Antibody Fv edits against a DUF4911 domain-containing protein from Sandaracinus amylolyticus

Target sequence: MSDTTDGASHVPLGEGLVVRRLRMQPSDIVRLRGILAGYDGLASAHGDRTGVVVLVTTTDREAELDEWLEDVAREIALEVIAE

Starting Fv, heavy and light chains: VH: DVQLQESGPSLVKPSQTLSLTCSVTGDSIRYKALSWIRKFPGNRLEYMGYVSYVDTTYYNPSLKSRISITRDTSKNQYYLDLNSVTTEDTATYYCANIFLEYWGQGTLVTVSA VL: DIVLTQSPATLSVTPGNSVSLSCRASQSVDTNLHWYQQKSHESPRLLIKFASFLQSGIPSRFSGSGSGTDFTLSINSVETEDFGMYFCQQNTNRPYTFGGGTKLEIK

Backbone model:
Amino acid sequence: MSDTTDGASHVPLGEGLVVRRLRMQPSDIVRLRGILAGYDGLASAHGDRTGVVVLVTTTDREAELDEWLEDVAREIALEVIAE
Amino acid sequence: DVQLQESGPSLVKPSQTLSLTCSVTGDSIRYKALSWIRKFPGNRLEYMGYVSYVDTTYYNPSLKSRISITRDTSKNQYYLDLNSVTTEDTATYYCANIFLEYWGQGTLVTVSA
Amino acid sequence: DIVLTQSPATLSVTPGNSVSLSCRASQSVDTNLHWYQQKSHESPRLLIKFASFLQSGIPSRFSGSGSGTDFTLSINSVETEDFGMYFCQQNTNRPYTFGGGTKLEIK
């Protein structure tokens, strides 16, 4: 929904950020990033040496991210960390 | 607190199917994966396999097509089936999270005629 | 399969002394090597993950080192509750495998 205020710009309300926290073997993080690179900026991925990966996207891409993640989970042993 | 508890028969006859349940409390298994491990007499541990949160499985080739790992998210349970058992399948069976950080108490299964 | 060879098979120690346990892999596992303790009638307990990271709740007298094929678990000033079996485990390559264990016992 977009709004007009006092001569200011017409701003479509952007979505907030969607975060998914994952756990996988550290060696699989490289593979996850390679797969993600094929999806046109779907999300950013931030991994550590213990195998925790944080995926960040916008709310409007949440469903696409979750569908992508389910497809990835068929190839990479991973869990989604509940928050 | 997540807790895992194995249950099932303690005695199984050769050629039968060993069937075990891992009950999970303290968290939903919807997005979790689970491993089965067994410890033979003589302190040898064997990783048996896992099931992912999208129901994809990995099985140790040593068990070939004898093993099946499944889950039921509505019951918050995982299952192990091991077909055509022999006395060599006598072991303590454990469930553990996929990264082997927390384990159930284990259940001893004896395969004996 | 990656074979993990633990030595010695049995290690006798007087409480208060320090010990080191060895795990050697038949091929590189990088740092995907983990250490477990198992006391009689208990399930395994994770001590050290990824060769050197101490698991939460584990006493600081435990430490791990190594990468590739040669790994060490060290226990400084062994306490009576430390006696039991110790296993290393790798999850770099399937099938994931465990070492044969080292029994730590009172001297």

The site on the target comprises Arg23 to Asp28, the loop residues Arg49 and Thr50, a helical patch (Leu69, Glu70, Ala73, Arg74) and the loop from Ala77 to Val80. Residues are numbered sequentially along each chain, without an antibody numbering scheme. All structures and binding effects described here are computed, and none is measured. Antibody residues are labelled heavy or light. Each round edits the reference, meaning the best design so far, beginning with the starting Fv.

Round 1. Light N32R and F50L change an asparagine in CDR-L1 that grazes target Pro26 and Ser27, and a phenylalanine in CDR-L2 that rests on target Pro26 and Thr50. The variant ranks far lower than the reference. It has no reliable modelled pose, so its contacts cannot be read. Arginine may be too long for this position, but the loss of the ring could also contribute.

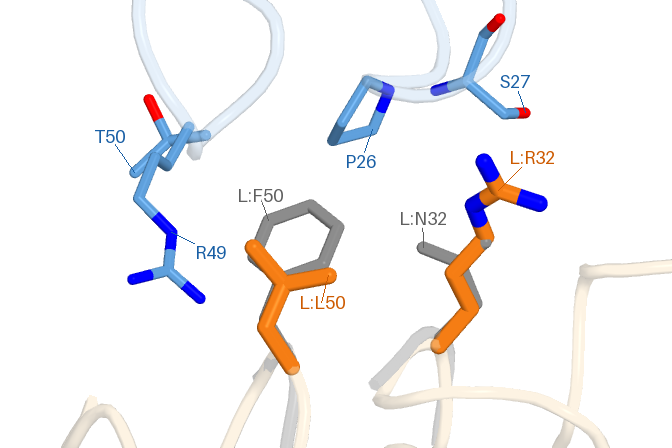
Light N32R and F50L overlaid on the reference pose near target Pro26, Ser27, Arg49 and Thr50, with old side chains in gray, new ones in orange and target residues in blue. Each close-up shows one of several predicted models, with close polar atoms joined by dashes; the text follows the consensus of the predictions, so the two can differ.

Round 2. Heavy K32N and Y50M replace the CDR-H1 lysine lying against target Glu79 and the CDR-H2 tyrosine covering target Ala77. Predicted binding is reduced. Heavy Asn32 still meets the glutamate but offers no complementary charge, and heavy Met50 makes no lasting contact. Among other shifts, light Asn91 loses its backbone hydrogen bond to target Gln25. Either edit could account for the decline.

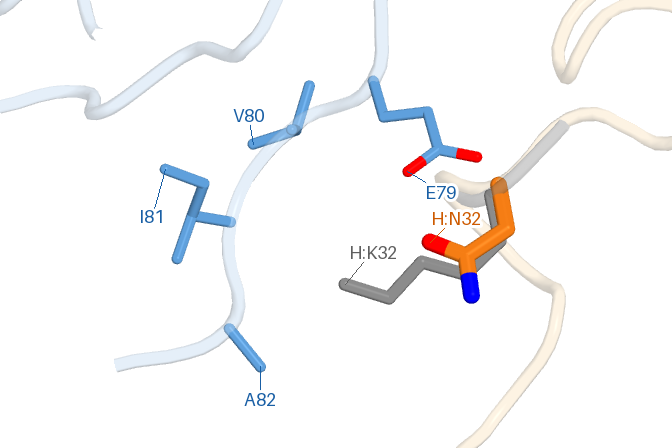
Heavy K32N with target Glu79, Val80, Ile81 and Ala82.

Round 3. Heavy Y53W enlarges the CDR-H2 ring that sits against target Ala73, Leu78 and Val80, while heavy E101R reverses the CDR-H3 charge paired with target Arg23. The combination is expected to hurt badly, and no dependable pose emerges. Turning a salt bridge into a pair of facing arginines is a plausible cause, although tryptophan may also crowd the hydrophobic patch.

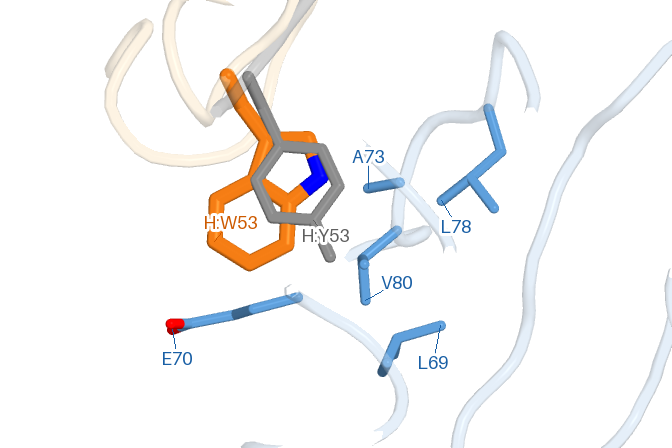
Heavy Y53W overlaid on the reference pose, with target Leu69, Glu70, Ala73, Leu78 and Val80.

Round 4. Heavy Y53F removes the hydroxyl from that same tyrosine, and heavy F99L replaces a CDR-H3 ring touching target Arg23, Met24 and Glu79. The variant underperforms in silico. Heavy Phe53 keeps its neighbours and adds target Glu79, whereas heavy Leu99 trades Glu79 for Gln25. Heavy Lys32 gains a hydrogen bond to the target Val80 backbone. The smaller leucine may fill its space less well, though the two edits are not separated.

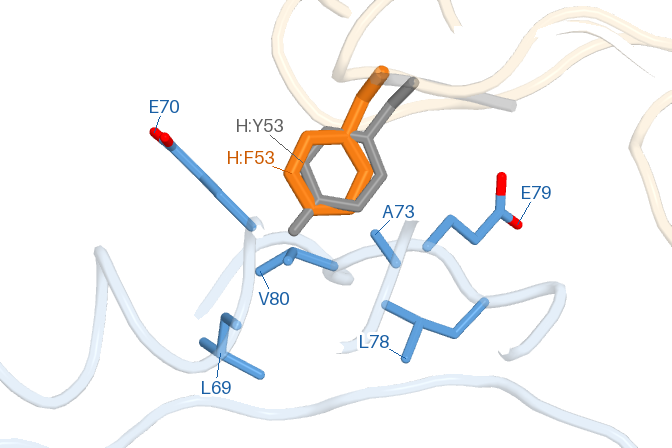
Heavy Y53F with target Ala73, Leu78, Glu79, Val80 and nearby helix residues.

Round 5. Heavy Y31R alters a CDR-H1 residue that lies against target Val80 and shares a backbone-to-backbone hydrogen bond with it. Light Y96F alters a CDR-L3 residue that only brushes target Gln25. Together they are predicted to diminish binding. Heavy Arg31 keeps the Val80 contacts and forms a salt bridge with target Asp66, but also approaches target Arg20, where repulsion may offset the gain. Light Phe96 has no persistent contact.

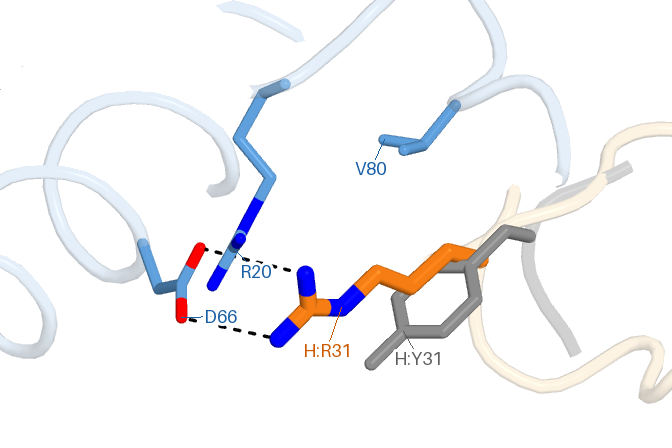
Heavy Y31R with target Arg20, Asp66 and Val80.

Round 6. Light N32K and T92K place lysines at two peripheral positions, where the asparagine skims target Pro26 and Ser27 and the CDR-L3 threonine skims target Gln25. Predicted binding is sharply reduced, and the complex cannot be modelled with confidence. Long, charged side chains may fit poorly beside this short stretch of the target.

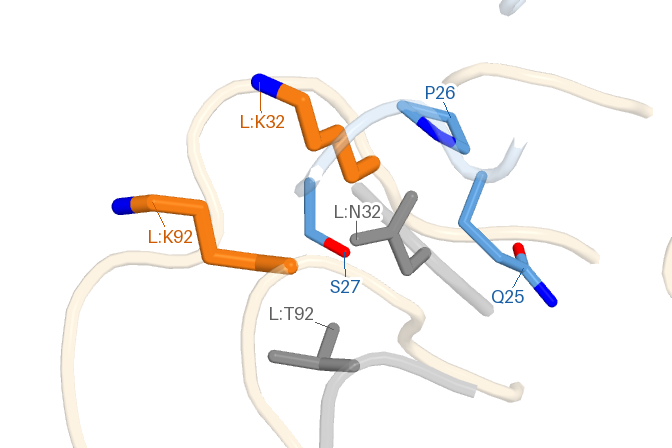
Light N32K and T92K with target Gln25, Pro26 and Ser27.

Round 7. Light N32I is made alone, exchanging the amide near target Pro26 and Ser27 for a branched hydrocarbon. The design ranks far lower and has no trustworthy pose. This position therefore matters more than its faint contacts suggest, and added charge cannot be its only problem. The compact, polar asparagine may suit a tight space or support the surrounding loops.

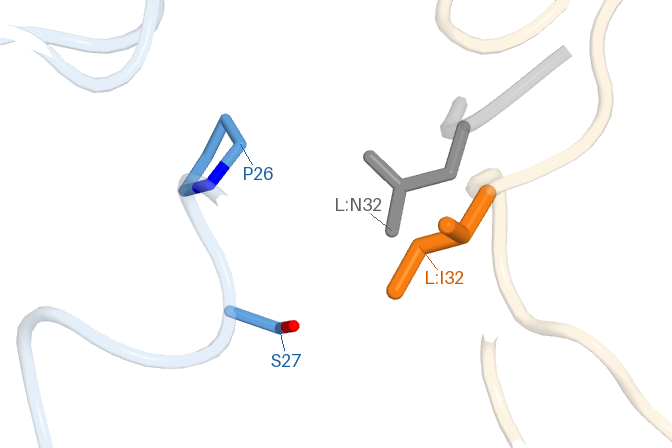
Light N32I with target Pro26 and Ser27.

Round 8. Heavy Y31L and Y50T remove the rings that meet target Val80 and Ala77, respectively. The pair is expected to hurt. Heavy Leu31 preserves both the backbone hydrogen bond and the contact with Val80, but heavy Thr50 no longer reaches the target consistently. As in round 2, uncovering Ala77 may be costly, although the leucine could share responsibility.

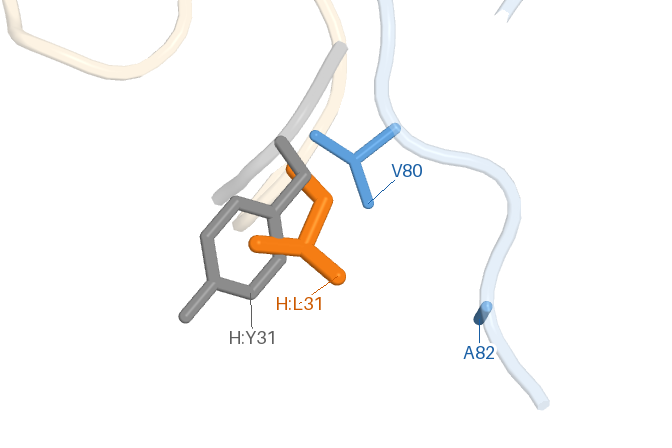
Heavy Y31L with target Val80 and Ala82.

Round 9. Heavy T56P changes a CDR-H2 threonine resting against target Arg74, and heavy E101R again replaces the salt-bridge partner of target Arg23. The variant underperforms heavily in silico, with no credible pose. Proline could distort the loop, but the charge reversal is shared with round 3, which makes repulsion from Arg23 the simplest common explanation.

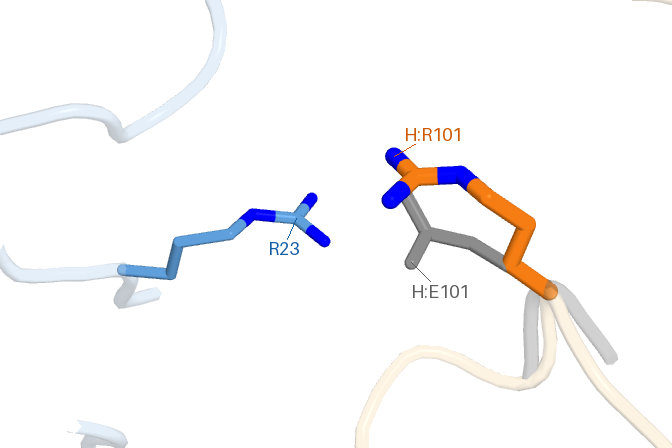
Heavy E101R overlaid on the reference pose, with target Arg23.

Round 10. Light Y96E puts an acid in place of the tyrosine that brushes target Gln25. Predicted binding is improved, and this design becomes the reference. Light Glu96 makes no lasting target contact. Heavy Phe99 now reaches target Gln25, while light Phe50 leaves target Thr50 and light Asn91 loses its backbone hydrogen bond to Gln25. The same shifts occur in round 2, so the contacts do not explain the gain.

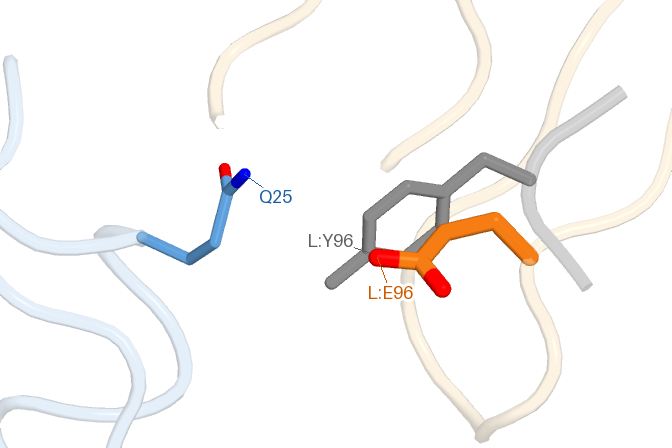
Light Y96E with target Gln25.

Round 11. Heavy Y31V, on its own, shortens the residue that lies against and hydrogen-bonds with target Val80. It is predicted to diminish binding greatly, and the pose becomes uncertain. Valine has the same backbone groups available for bonding, so the loss probably reflects the missing ring or an altered loop shape.

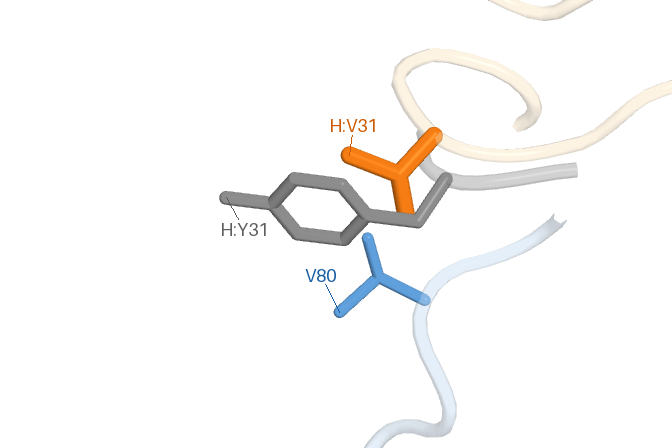
Heavy Y31V with target Val80.

Round 12. Heavy I98F enlarges a CDR-H3 residue touching target Ala77 and Glu79, and light T31D adds an acid at a CDR-L1 position with no regular contact. The variant outperforms in silico, and both edits are carried forward. Heavy Phe98 spans target Gln25 and Ala77, and heavy Val54 gains a backbone hydrogen bond to target Arg74. Light Asp31 has no steady partner in this model. The ring may fill the space between two target segments better, but neither edit is tested alone.

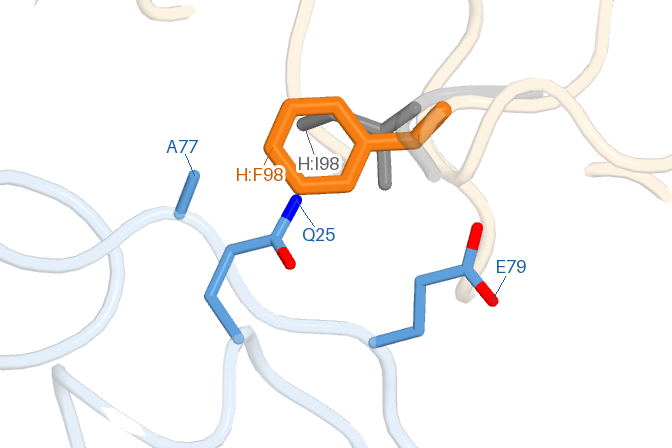
Heavy I98F with target Gln25, Ala77 and Glu79.

Round 13. Heavy Y31Q substitutes a flexible amide for the ring beside target Val80. This single edit ranks far lower. Heavy Gln31 retains the backbone hydrogen bond and the Val80 contact, and the only contact lost is between heavy Phe99 and target Gln25. Such a small difference hardly explains the drop, but together with round 11 it suggests that a broad aromatic surface matters here.

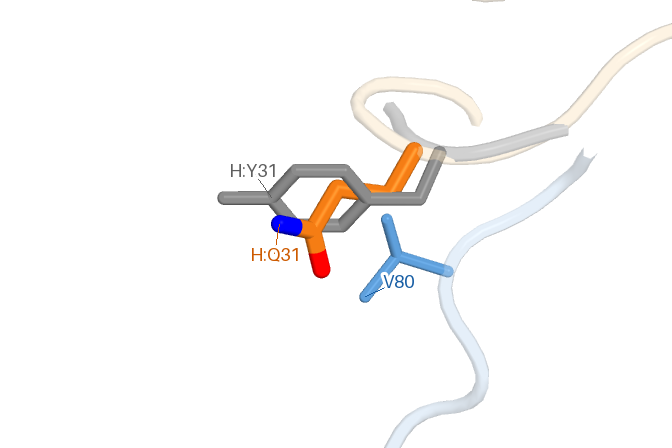
Heavy Y31Q with target Val80.

Round 14. Heavy Y53F and F99L return on the current reference, where the tyrosine touches target Ala73, Leu78 and Val80, and the phenylalanine touches target Arg23, Met24, Gln25 and Glu79. Predicted binding falls steeply. Heavy Phe53 keeps its contacts, but heavy Leu99 holds only Gln25. Heavy Phe98 picks up target Leu78 and Glu79, and heavy Val54 loses its hydrogen bond. The pattern points to the missing ring at heavy position 99, without clearing Y53F.

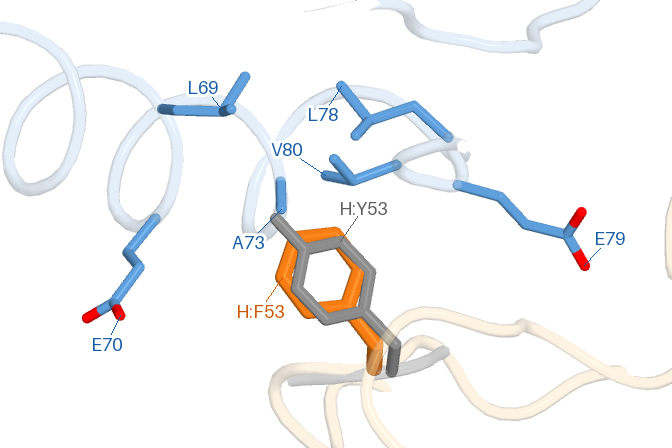
Heavy Y53F with target Ala73, Leu78, Val80 and neighbouring residues.

Round 15. Light F50Q replaces the ring resting on target Pro26, and light N91S shortens the CDR-L3 residue hydrogen-bonded to target Gln25. The pair is predicted to boost binding and enters the reference. Light Gln50 hydrogen-bonds to the backbone of target Arg49, while light Ser91 only grazes target Gln25 and Ser27. Light Asp31 also forms a salt bridge with Arg49 in this design. A polar attachment to that loop may be worth more than the contacts surrendered, though credit cannot be divided between the edits.

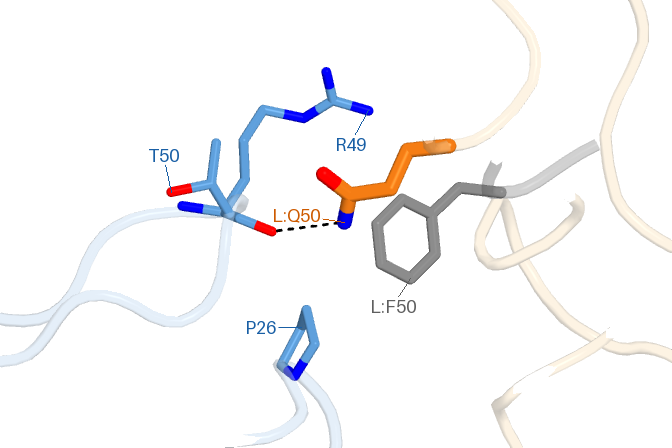
Light F50Q with target Pro26, Arg49 and Thr50.

Round 16. Heavy Y31W and Y50W enlarge the rings at target Val80 and Ala77. Predicted binding is essentially unchanged, and the reference stays. Both tryptophans reproduce the tyrosines' contacts, including the backbone hydrogen bond, and light Ser91 gains a hydrogen bond to target Gln25. Both positions appear to tolerate a larger aromatic, with no net benefit from the pair.

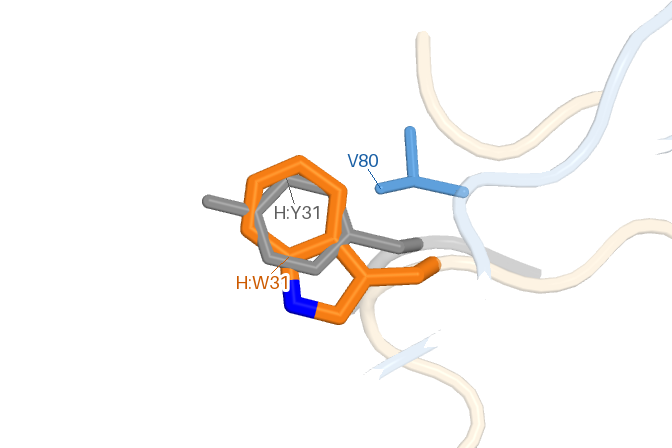
Heavy Y31W with target Val80.

Round 17. Heavy Y31R revisits the tyrosine at target Val80, while light D31F replaces the aspartate paired with target Arg49. The design ranks lower. Heavy Arg31 touches Val80 without the backbone hydrogen bond, and light Phe31 lies against Arg49 but cannot form a salt bridge. New contacts from light Gln50 to Arg49 and from light Ser91 to target Gln25 apparently fail to make up for these losses.

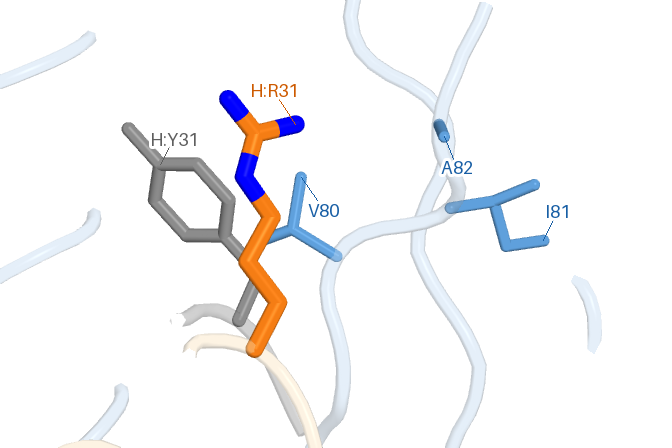
Heavy Y31R with target Val80, Ile81 and Ala82.

Round 18. Heavy V54R changes the CDR-H2 valine against target Ala73 and Arg74, and light N32Q lengthens the asparagine that skims target Pro26. These edits are expected to hurt considerably. Heavy Arg54 forms a salt bridge with target Glu70 but also sits near the like charge of Arg74. Light Gln32 presses more fully against Pro26. Repulsion may cancel the new bridge, and the earlier results at light position 32 make the glutamine suspect too.

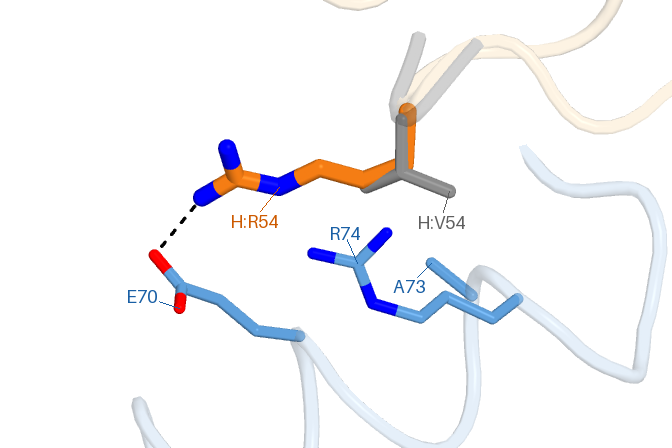
Heavy V54R with target Glu70, Ala73 and Arg74.

The best design overall comes from round 15. It carries heavy I98F and light T31D, F50Q, N91S and Y96E, ranks far higher than the starting Fv, and has a confidently modelled interface.

Final Fv sequences: VH: DVQLQESGPSLVKPSQTLSLTCSVTGDSIRYKALSWIRKFPGNRLEYMGYVSYVDTTYYNPSLKSRISITRDTSKNQYYLDLNSVTTEDTATYYCANFFLEYWGQGTLVTVSA VL: DIVLTQSPATLSVTPGNSVSLSCRASQSVDDNLHWYQQKSHESPRLLIKQASFLQSGIPSRFSGSGSGTDFTLSINSVETEDFGMYFCQQSTNRPETFGGGTKLEIK

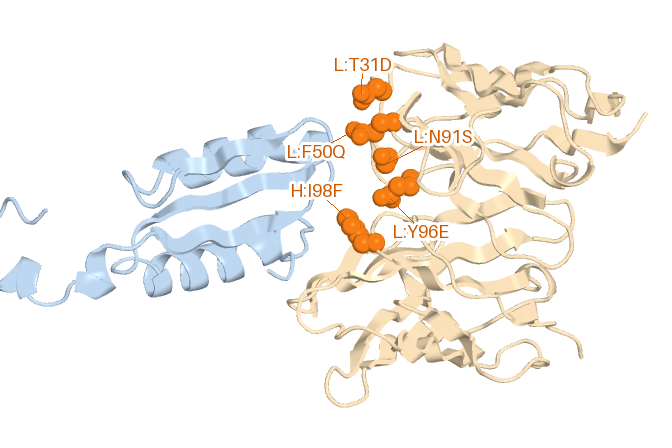
The final complex, with the target in pale blue, the Fv in pale orange and side chains that differ from the start as orange spheres.

The predictions favor an aromatic heavy-chain surface over the target's Ala73 to Val80 segment. Heavy position 31 prefers tyrosine, or possibly tryptophan, with its backbone bonded to target Val80. Rings at heavy positions 50 and 53 cover target Ala77 and the Ala73, Leu78 and Val80 patch, while heavy Phe98 and Phe99 link this segment to target Arg23 to Gln25. Heavy Lys32 and the backbone of heavy Ala33 meet target Glu79, and the small heavy Val54 and Thr56 sit against target Arg74.

Around this core, the predictions favor acids facing the target's arginines, with heavy Glu101 at Arg23 and light Asp31 at Arg49, and light Gln50 bonding to the Arg49 backbone. Light Ser91 accompanies that glutamine, and light Glu96 is favored for reasons the contacts leave unclear. Light Asn32 is best left alone. The models argue against removing the heavy-chain rings and against placing arginine near target arginines, even where it gains a salt bridge, although much of this evidence comes from paired edits.